Q: What surface does this nanobody cover on its target, acetophenone carboxylase from a Deltaproteobacteria bacterium?

The target sequence: MNHPLRENMDIATVDGADWIRCTRCQHRYCRADQDWRQFAKVRLLPPTQAGQLMSVLSGDYLLRQHYCPSCAVLLDTDFVEEKKNG

The starting nanobody: QVQLVESGGGLVQAGDSLRVSCAGSGFTSSYPIMGWFRQAPGKEREFVASIFNEDDIYYADSVRGRFTISRDNAESMMYLQMNSLKPEDTAVYYCAATENYGVFLDDEENYKYWGQGTQVTVSS

Co-folded model of the target and the binder:
């Protein structure tokens, strides 16, 4: 049966193997033990395009967004510093 | 004036490994997005790999597990280690970069700066 992984994602068993897939369009990203982010479309954008609160942050921060490559539904948004380990 | 210069292409046999390099200069940003694209004869140019920082590395499905992109910021270098090469990997490999954000990392239209390309030929 399907097991919810996060919003717009589940894990489904097909022919004895577990897959991470889009719940909106049923696109299969990868096997359940792989990093699904590597199989999604990704963009980086400045905080001013992500909303009012984030627009007051300096240009030292970016947002990383992952989308389903099939139906373009947003899968997640992460906060990324331009300098790693800061 | 950003400049990108590829090197390391050549003729190899199927199953061999090859590393291509990209020397970059003239960036105003500490965090340019960089990537590799390739164009086979008679085909459209296609995405191979991209890198932003060490946590943001992405590959085309056709090369995942065989190719490794890496970056040496201190030397202003980017590399593509190509293992288990196949004849279908034959192409001109282009280094690309952008200092602009807001668009997808695998879309060549987002990359402002391009190198001249280096030929990789894999014979069977």

A: It covers a patch of β-strands, plus the short helix and loops beside them. Numbering each chain sequentially, with no antibody scheme, the binder's CDR3 runs along target K41 to L44. CDR2 lies over target V42, L44 and L62 and reaches target Q38, R64 and H66, while CDR1 and CDR2 also meet the tail around target E82 and K84. All structures and binding changes here are computed, with a structure prediction model scoring the interface, and nothing is measured in the lab.

Q: Each step modifies the parent sequence, meaning the best design so far. What does D55->Y in CDR2 do?

A: It is expected to hurt. Binder D55 forms a salt bridge with target K84, and with tyrosine there the model cannot place the nanobody reliably. Either the lost charge or the added bulk could be responsible. The parent sequence stays.

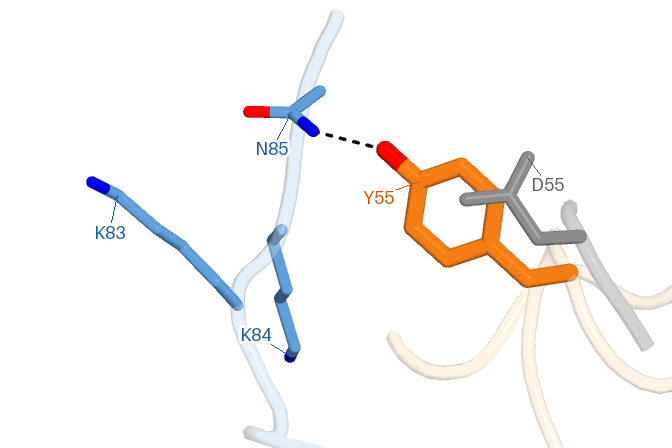
D55->Y near target K83, K84 and N85, with the old side chain gray, the new one orange and target residues blue. Dashes in these pictures mark polar contacts in a single prediction; a bond that most other predictions lack is treated as absent in the text.

Q: What about F52->S + G102->L, in CDR2 and CDR3?

A: The pair is inferior by the score and is dropped. Binder F52 rests against target L44 and L62, and binder G102 makes a backbone hydrogen bond with target L44. Serine would leave those leucines less covered and leucine might crowd CDR3, but the variant's placement is too uncertain to tell.

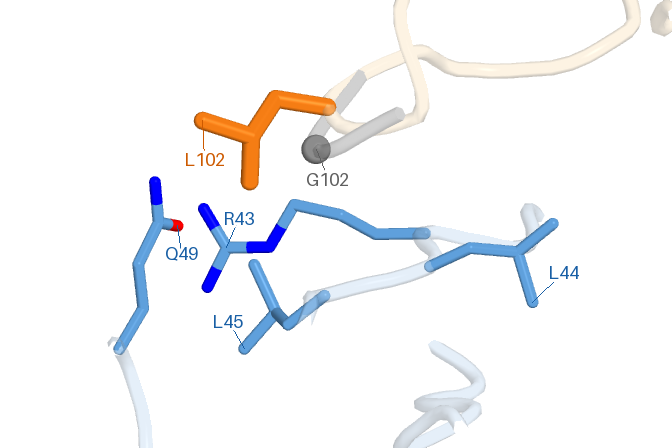
G102->L beside target R43, L44, L45 and Q49.

Q: And N53->K + Y101->M, in the same two loops?

A: The score is about level, so the parent sequence remains. Binder N53 only grazes target V80 and E81, whereas lysine hydrogen-bonds to the E81 backbone. Methionine keeps the contact that binder Y101 has with target L62, suggesting that another hydrophobic side chain can serve there.

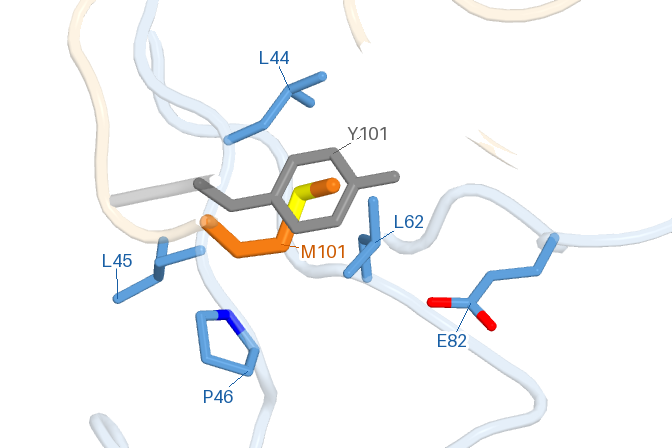
Y101->M with target L44, P46 and L62.

Q: How does I33->V + Y58->V, in CDR1 and CDR2, fare?

A: It is expected to hurt and is set aside. Binder I33 touches target L44, while binder Y58 lies against target Q38 and V42 and hydrogen-bonds to H66. Valine has neither tyrosine's reach nor its hydroxyl, a plausible cost, but both residues shrink together and no dependable complex emerges.

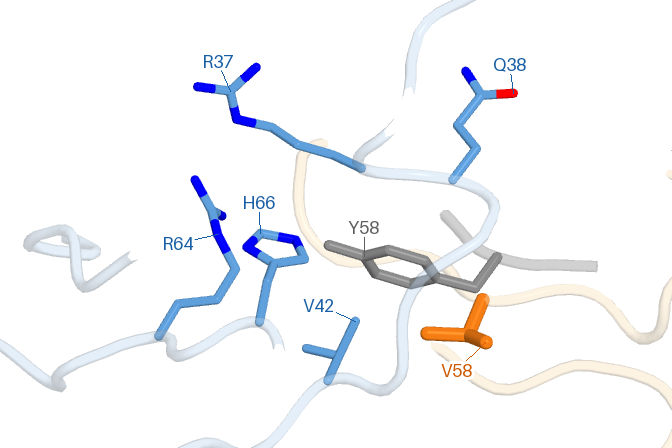
Y58->V near target Q38, V42 and H66.

Q: What happens with Y58->D + F104->L?

A: By the score it is inferior, so neither is kept. Binder Y58 loses its ring, as does F104 in CDR3, which spreads across target K41, V42, R43 and Y67. A flat ring suits the long hydrocarbon stems of lysine and arginine. Without a trustworthy binding position, though, the loss cannot be assigned to either substitution.

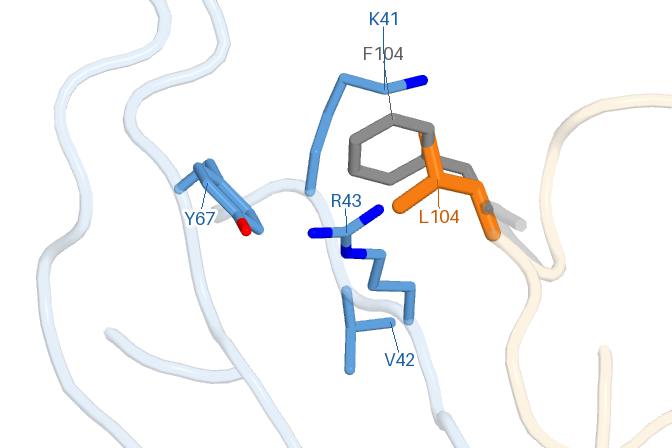
F104->L, with the variant laid onto the earlier design's pose, beside target K41, V42, R43 and Y67.

Q: And D55->K + D56->N, neighbors in CDR2?

A: This is expected to be neutral, and the parent sequence holds. Binder K55 gives up the salt bridge to target K84 and sits near the like charge of K83. Binder N56 trades a salt bridge with target R64 for a hydrogen bond and touches target V80. Both bridges appear dispensable, so lost charge alone is unlikely to explain D55->Y.

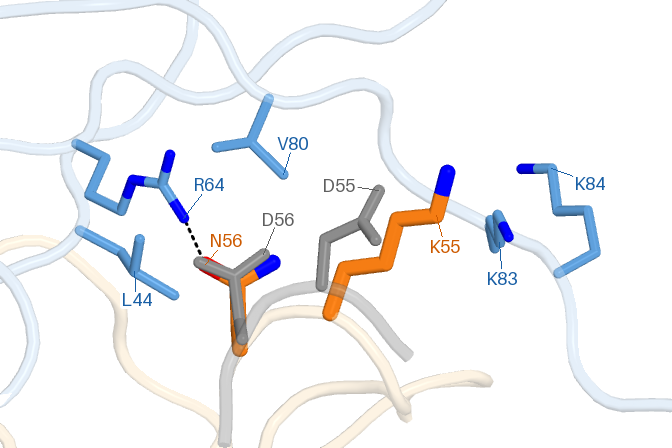
D55->K + D56->N with target R64, V80, K83 and K84.

Q: What does G102->D do by itself?

A: It is far superior by the score and becomes the parent sequence. Glycine offers only a backbone bond to target L44, but aspartate forms a salt bridge with target R43 and touches P46. The loop's backbone pairing also shifts: binder V103 now bonds to target L44, and binder Y101 to target L45. Binder L105 gains contact with target L44, while binder Y31 leaves target E82 and binder F104 leaves target V42. The new charge pair probably anchors CDR3 along the strand.

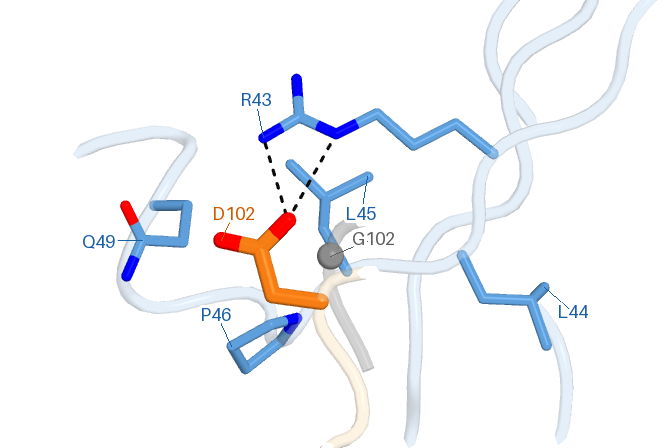
G102->D with target R43, L44, L45 and P46.

Q: What if that position then takes D102->K?

A: That is expected to hurt badly, so aspartate stays. Lysine loses the contacts with target R43 and P46 and lies against target Q49 instead. A positive side chain cannot pair with arginine, which supports the inference that negative charge matters here.

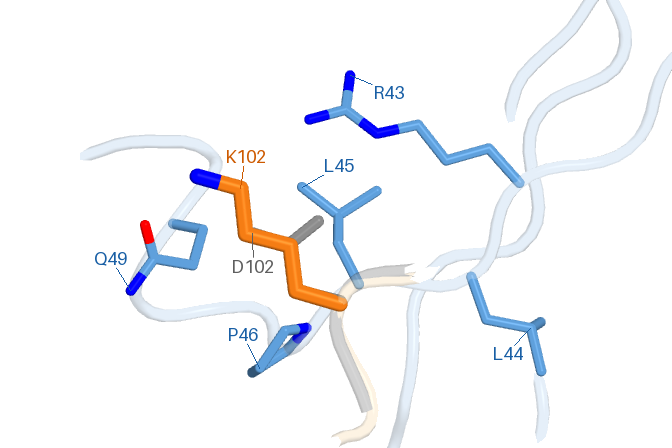
D102->K with target R43, P46 and Q49.

Q: How about Y31->Q + D106->W, in CDR1 and CDR3?

A: The combination is far inferior by the score and is discarded. Binder Y31 now lies against target K83 and N85, whereas glutamine merely brushes E82 and K83. Tryptophan gives up binder D106's salt bridge with target K41 and makes little contact in return. Either loss could contribute.

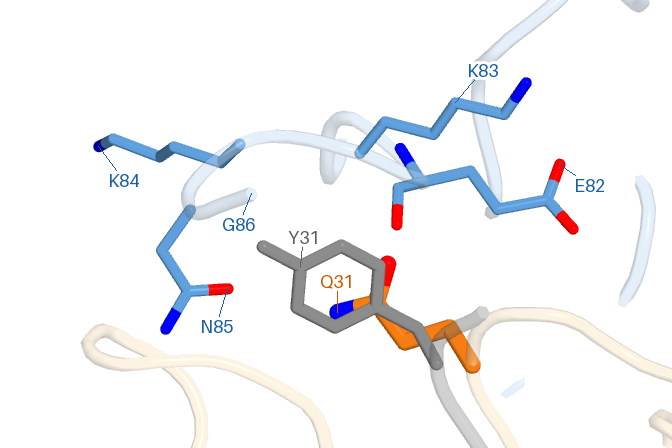
Y31->Q beside target E82, K83 and N85.

Q: And I33->A + I57->M?

A: The score hardly moves, and the parent sequence is retained. Alanine at binder 33 nearly loses touch with target L44, while methionine keeps binder 57's backbone hydrogen bond to target Q38. Other contacts rearrange, with gains along the target's tail and losses at V80 and L45. Tolerance of alanine points toward Y58 as the likelier problem in I33->V + Y58->V.

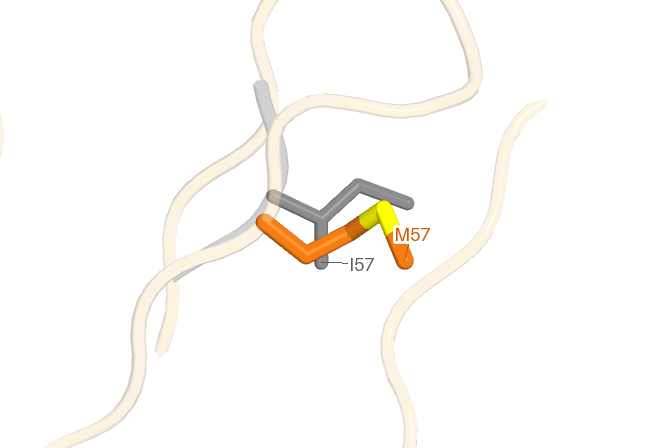
I57->M, with no target residue close enough to be drawn.

Q: What comes of D55->L + D106->I?

A: It is expected to hurt greatly and is not carried forward. Binder D55 has only a glancing contact with target R64 in this parent sequence, while binder D106 pairs with target K41. Hydrophobic replacements may suit these polar surroundings poorly, but the model finds no convincing arrangement to examine.

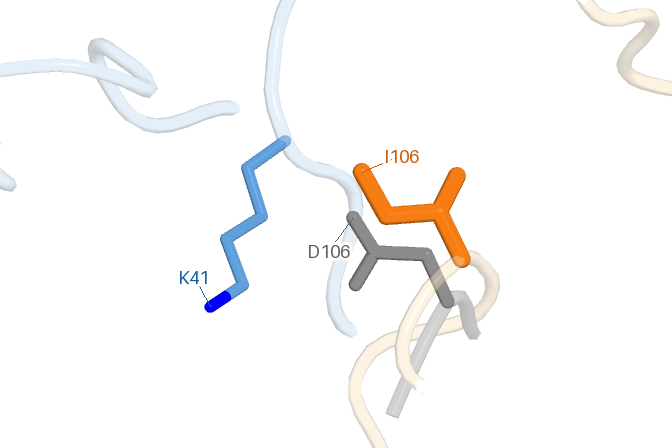
D106->I beside target K41.

Q: What about E54->I + I57->V, both in CDR2?

A: It is roughly even by the score, leaving the parent sequence unchanged. Binder E54 has no consistent contact, and isoleucine reaches target G86. Valine at binder 57 loses the backbone bond to target Q38, and binder Y58 also slips off Q38. These changes may be minor or may offset each other.

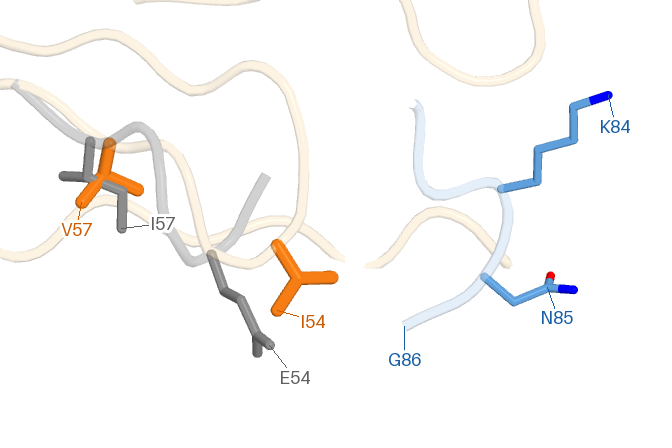
E54->I + I57->V, with target K84, N85 and G86.

Q: And T98->V + D106->Q, both in CDR3?

A: This pair is expected to help, and both substitutions enter the parent sequence. Binder 98 has no steady target contact either way. At binder 106, glutamine replaces the salt bridge with hydrogen bonds to the backbone of target A40 and V42, and it lies against K41 and V42. Its amide can donate hydrogen bonds, which aspartate's carboxylate cannot. That is an appealing explanation, but V98 could also contribute by shaping the loop.

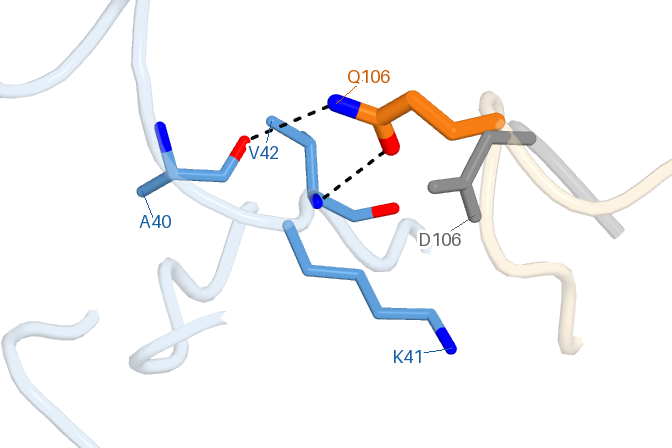
D106->Q with target A40, K41 and V42.

Q: What does D56->S do?

A: It is expected to make little difference and is not adopted. Serine turns the salt bridge with target R64 into a hydrogen bond, and the backbone of binder D55 bonds to that arginine too. As with asparagine, a neutral polar group seems sufficient.

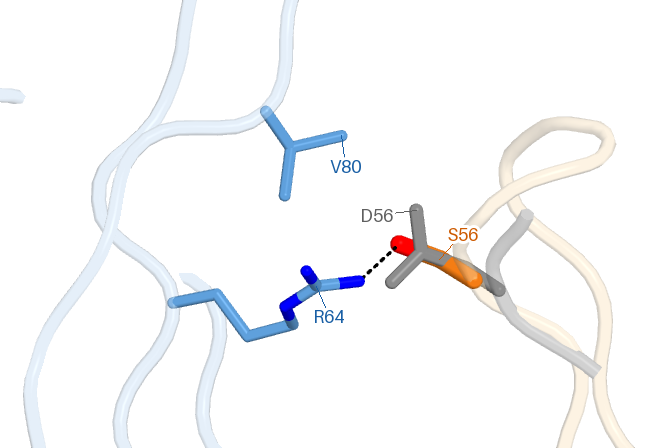
D56->S with target R64 and V80.

Q: How does N53->S + V98->T compare?

A: It is inferior by the score, so N53 and V98 stay. In this parent sequence, binder N53 hydrogen-bonds to the backbone of target E81, a contact the shorter serine loses. Neither residue at binder 98 holds the target, so its contacts cannot explain any effect of the reversal. The two substitutions remain unseparated.

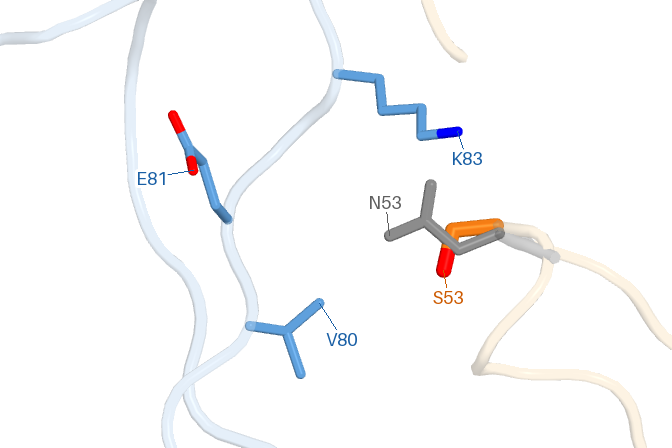
N53->S near target V80, E81 and K83.

Q: And Y58->N alone?

A: The substitution is expected to hurt, and tyrosine stays. Asparagine still touches target V42 but loses Q38 and the hydrogen bond to H66, and binder I57 loses its bond to target Q38. This isolates a cost at binder 58, consistent with the valine and aspartate variants: the site probably needs tyrosine's reach.

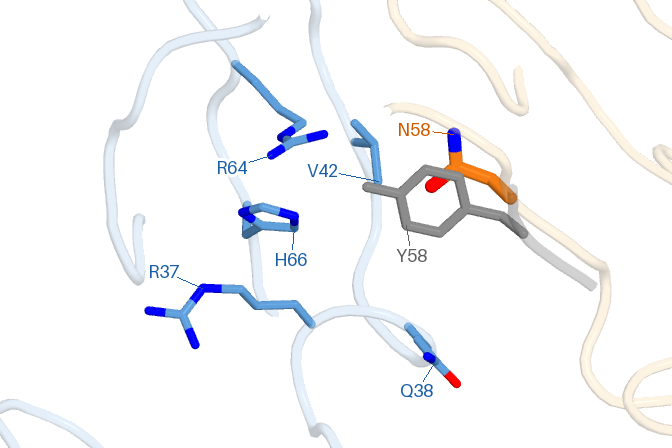
Y58->N with target Q38, V42 and H66.

Q: Which design comes out best overall?

A: The one carrying T98->V + G102->D + D106->Q. It is far superior to the start by the score, although its predicted interface is only moderately confident.

Its sequence: QVQLVESGGGLVQAGDSLRVSCAGSGFTSSYPIMGWFRQAPGKEREFVASIFNEDDIYYADSVRGRFTISRDNAESMMYLQMNSLKPEDTAVYYCAAVENYDVFLQDEENYKYWGQGTQVTVSS

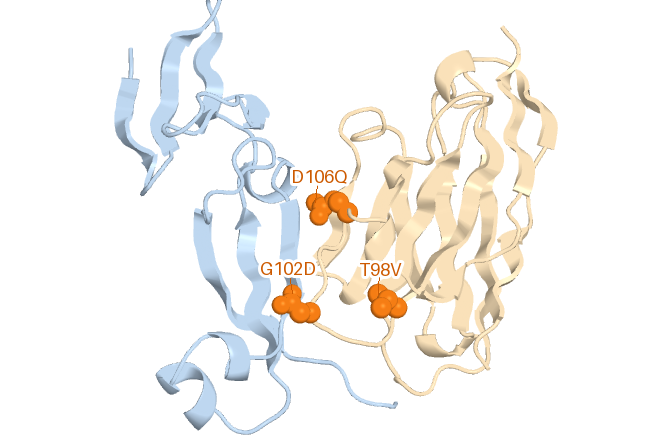
The whole final complex, with the target pale blue, the binder pale orange and side chains that differ from the start as orange spheres.

Q: What does this target want from a binder?

A: The predictions favor a CDR3 that pairs with the target's strand, here through backbone bonds from binder V103 and L105 to target L44 and V42. The clearest preferences are an acidic side chain at binder 102, facing target R43, and tyrosine at binder 58, spanning target Q38, V42 and H66. Glutamine at binder 106 is favored together with V98, and binder D107 pairs with target K41 in that design. Binder F52 covers target L44, L62 and V80, and binder F104 covers target K41, R43 and Y67, so both rings look worth keeping, though neither is tested alone. Binder 56 accepts small polar residues, and binder 33, 54, 57 and 101 appear more forgiving.

The predictions argue against lysine at binder 102, smaller side chains at 58 and tyrosine at 55. On weaker evidence from paired substitutions, they also discourage leucine at 55 and bulky hydrophobic residues at 106.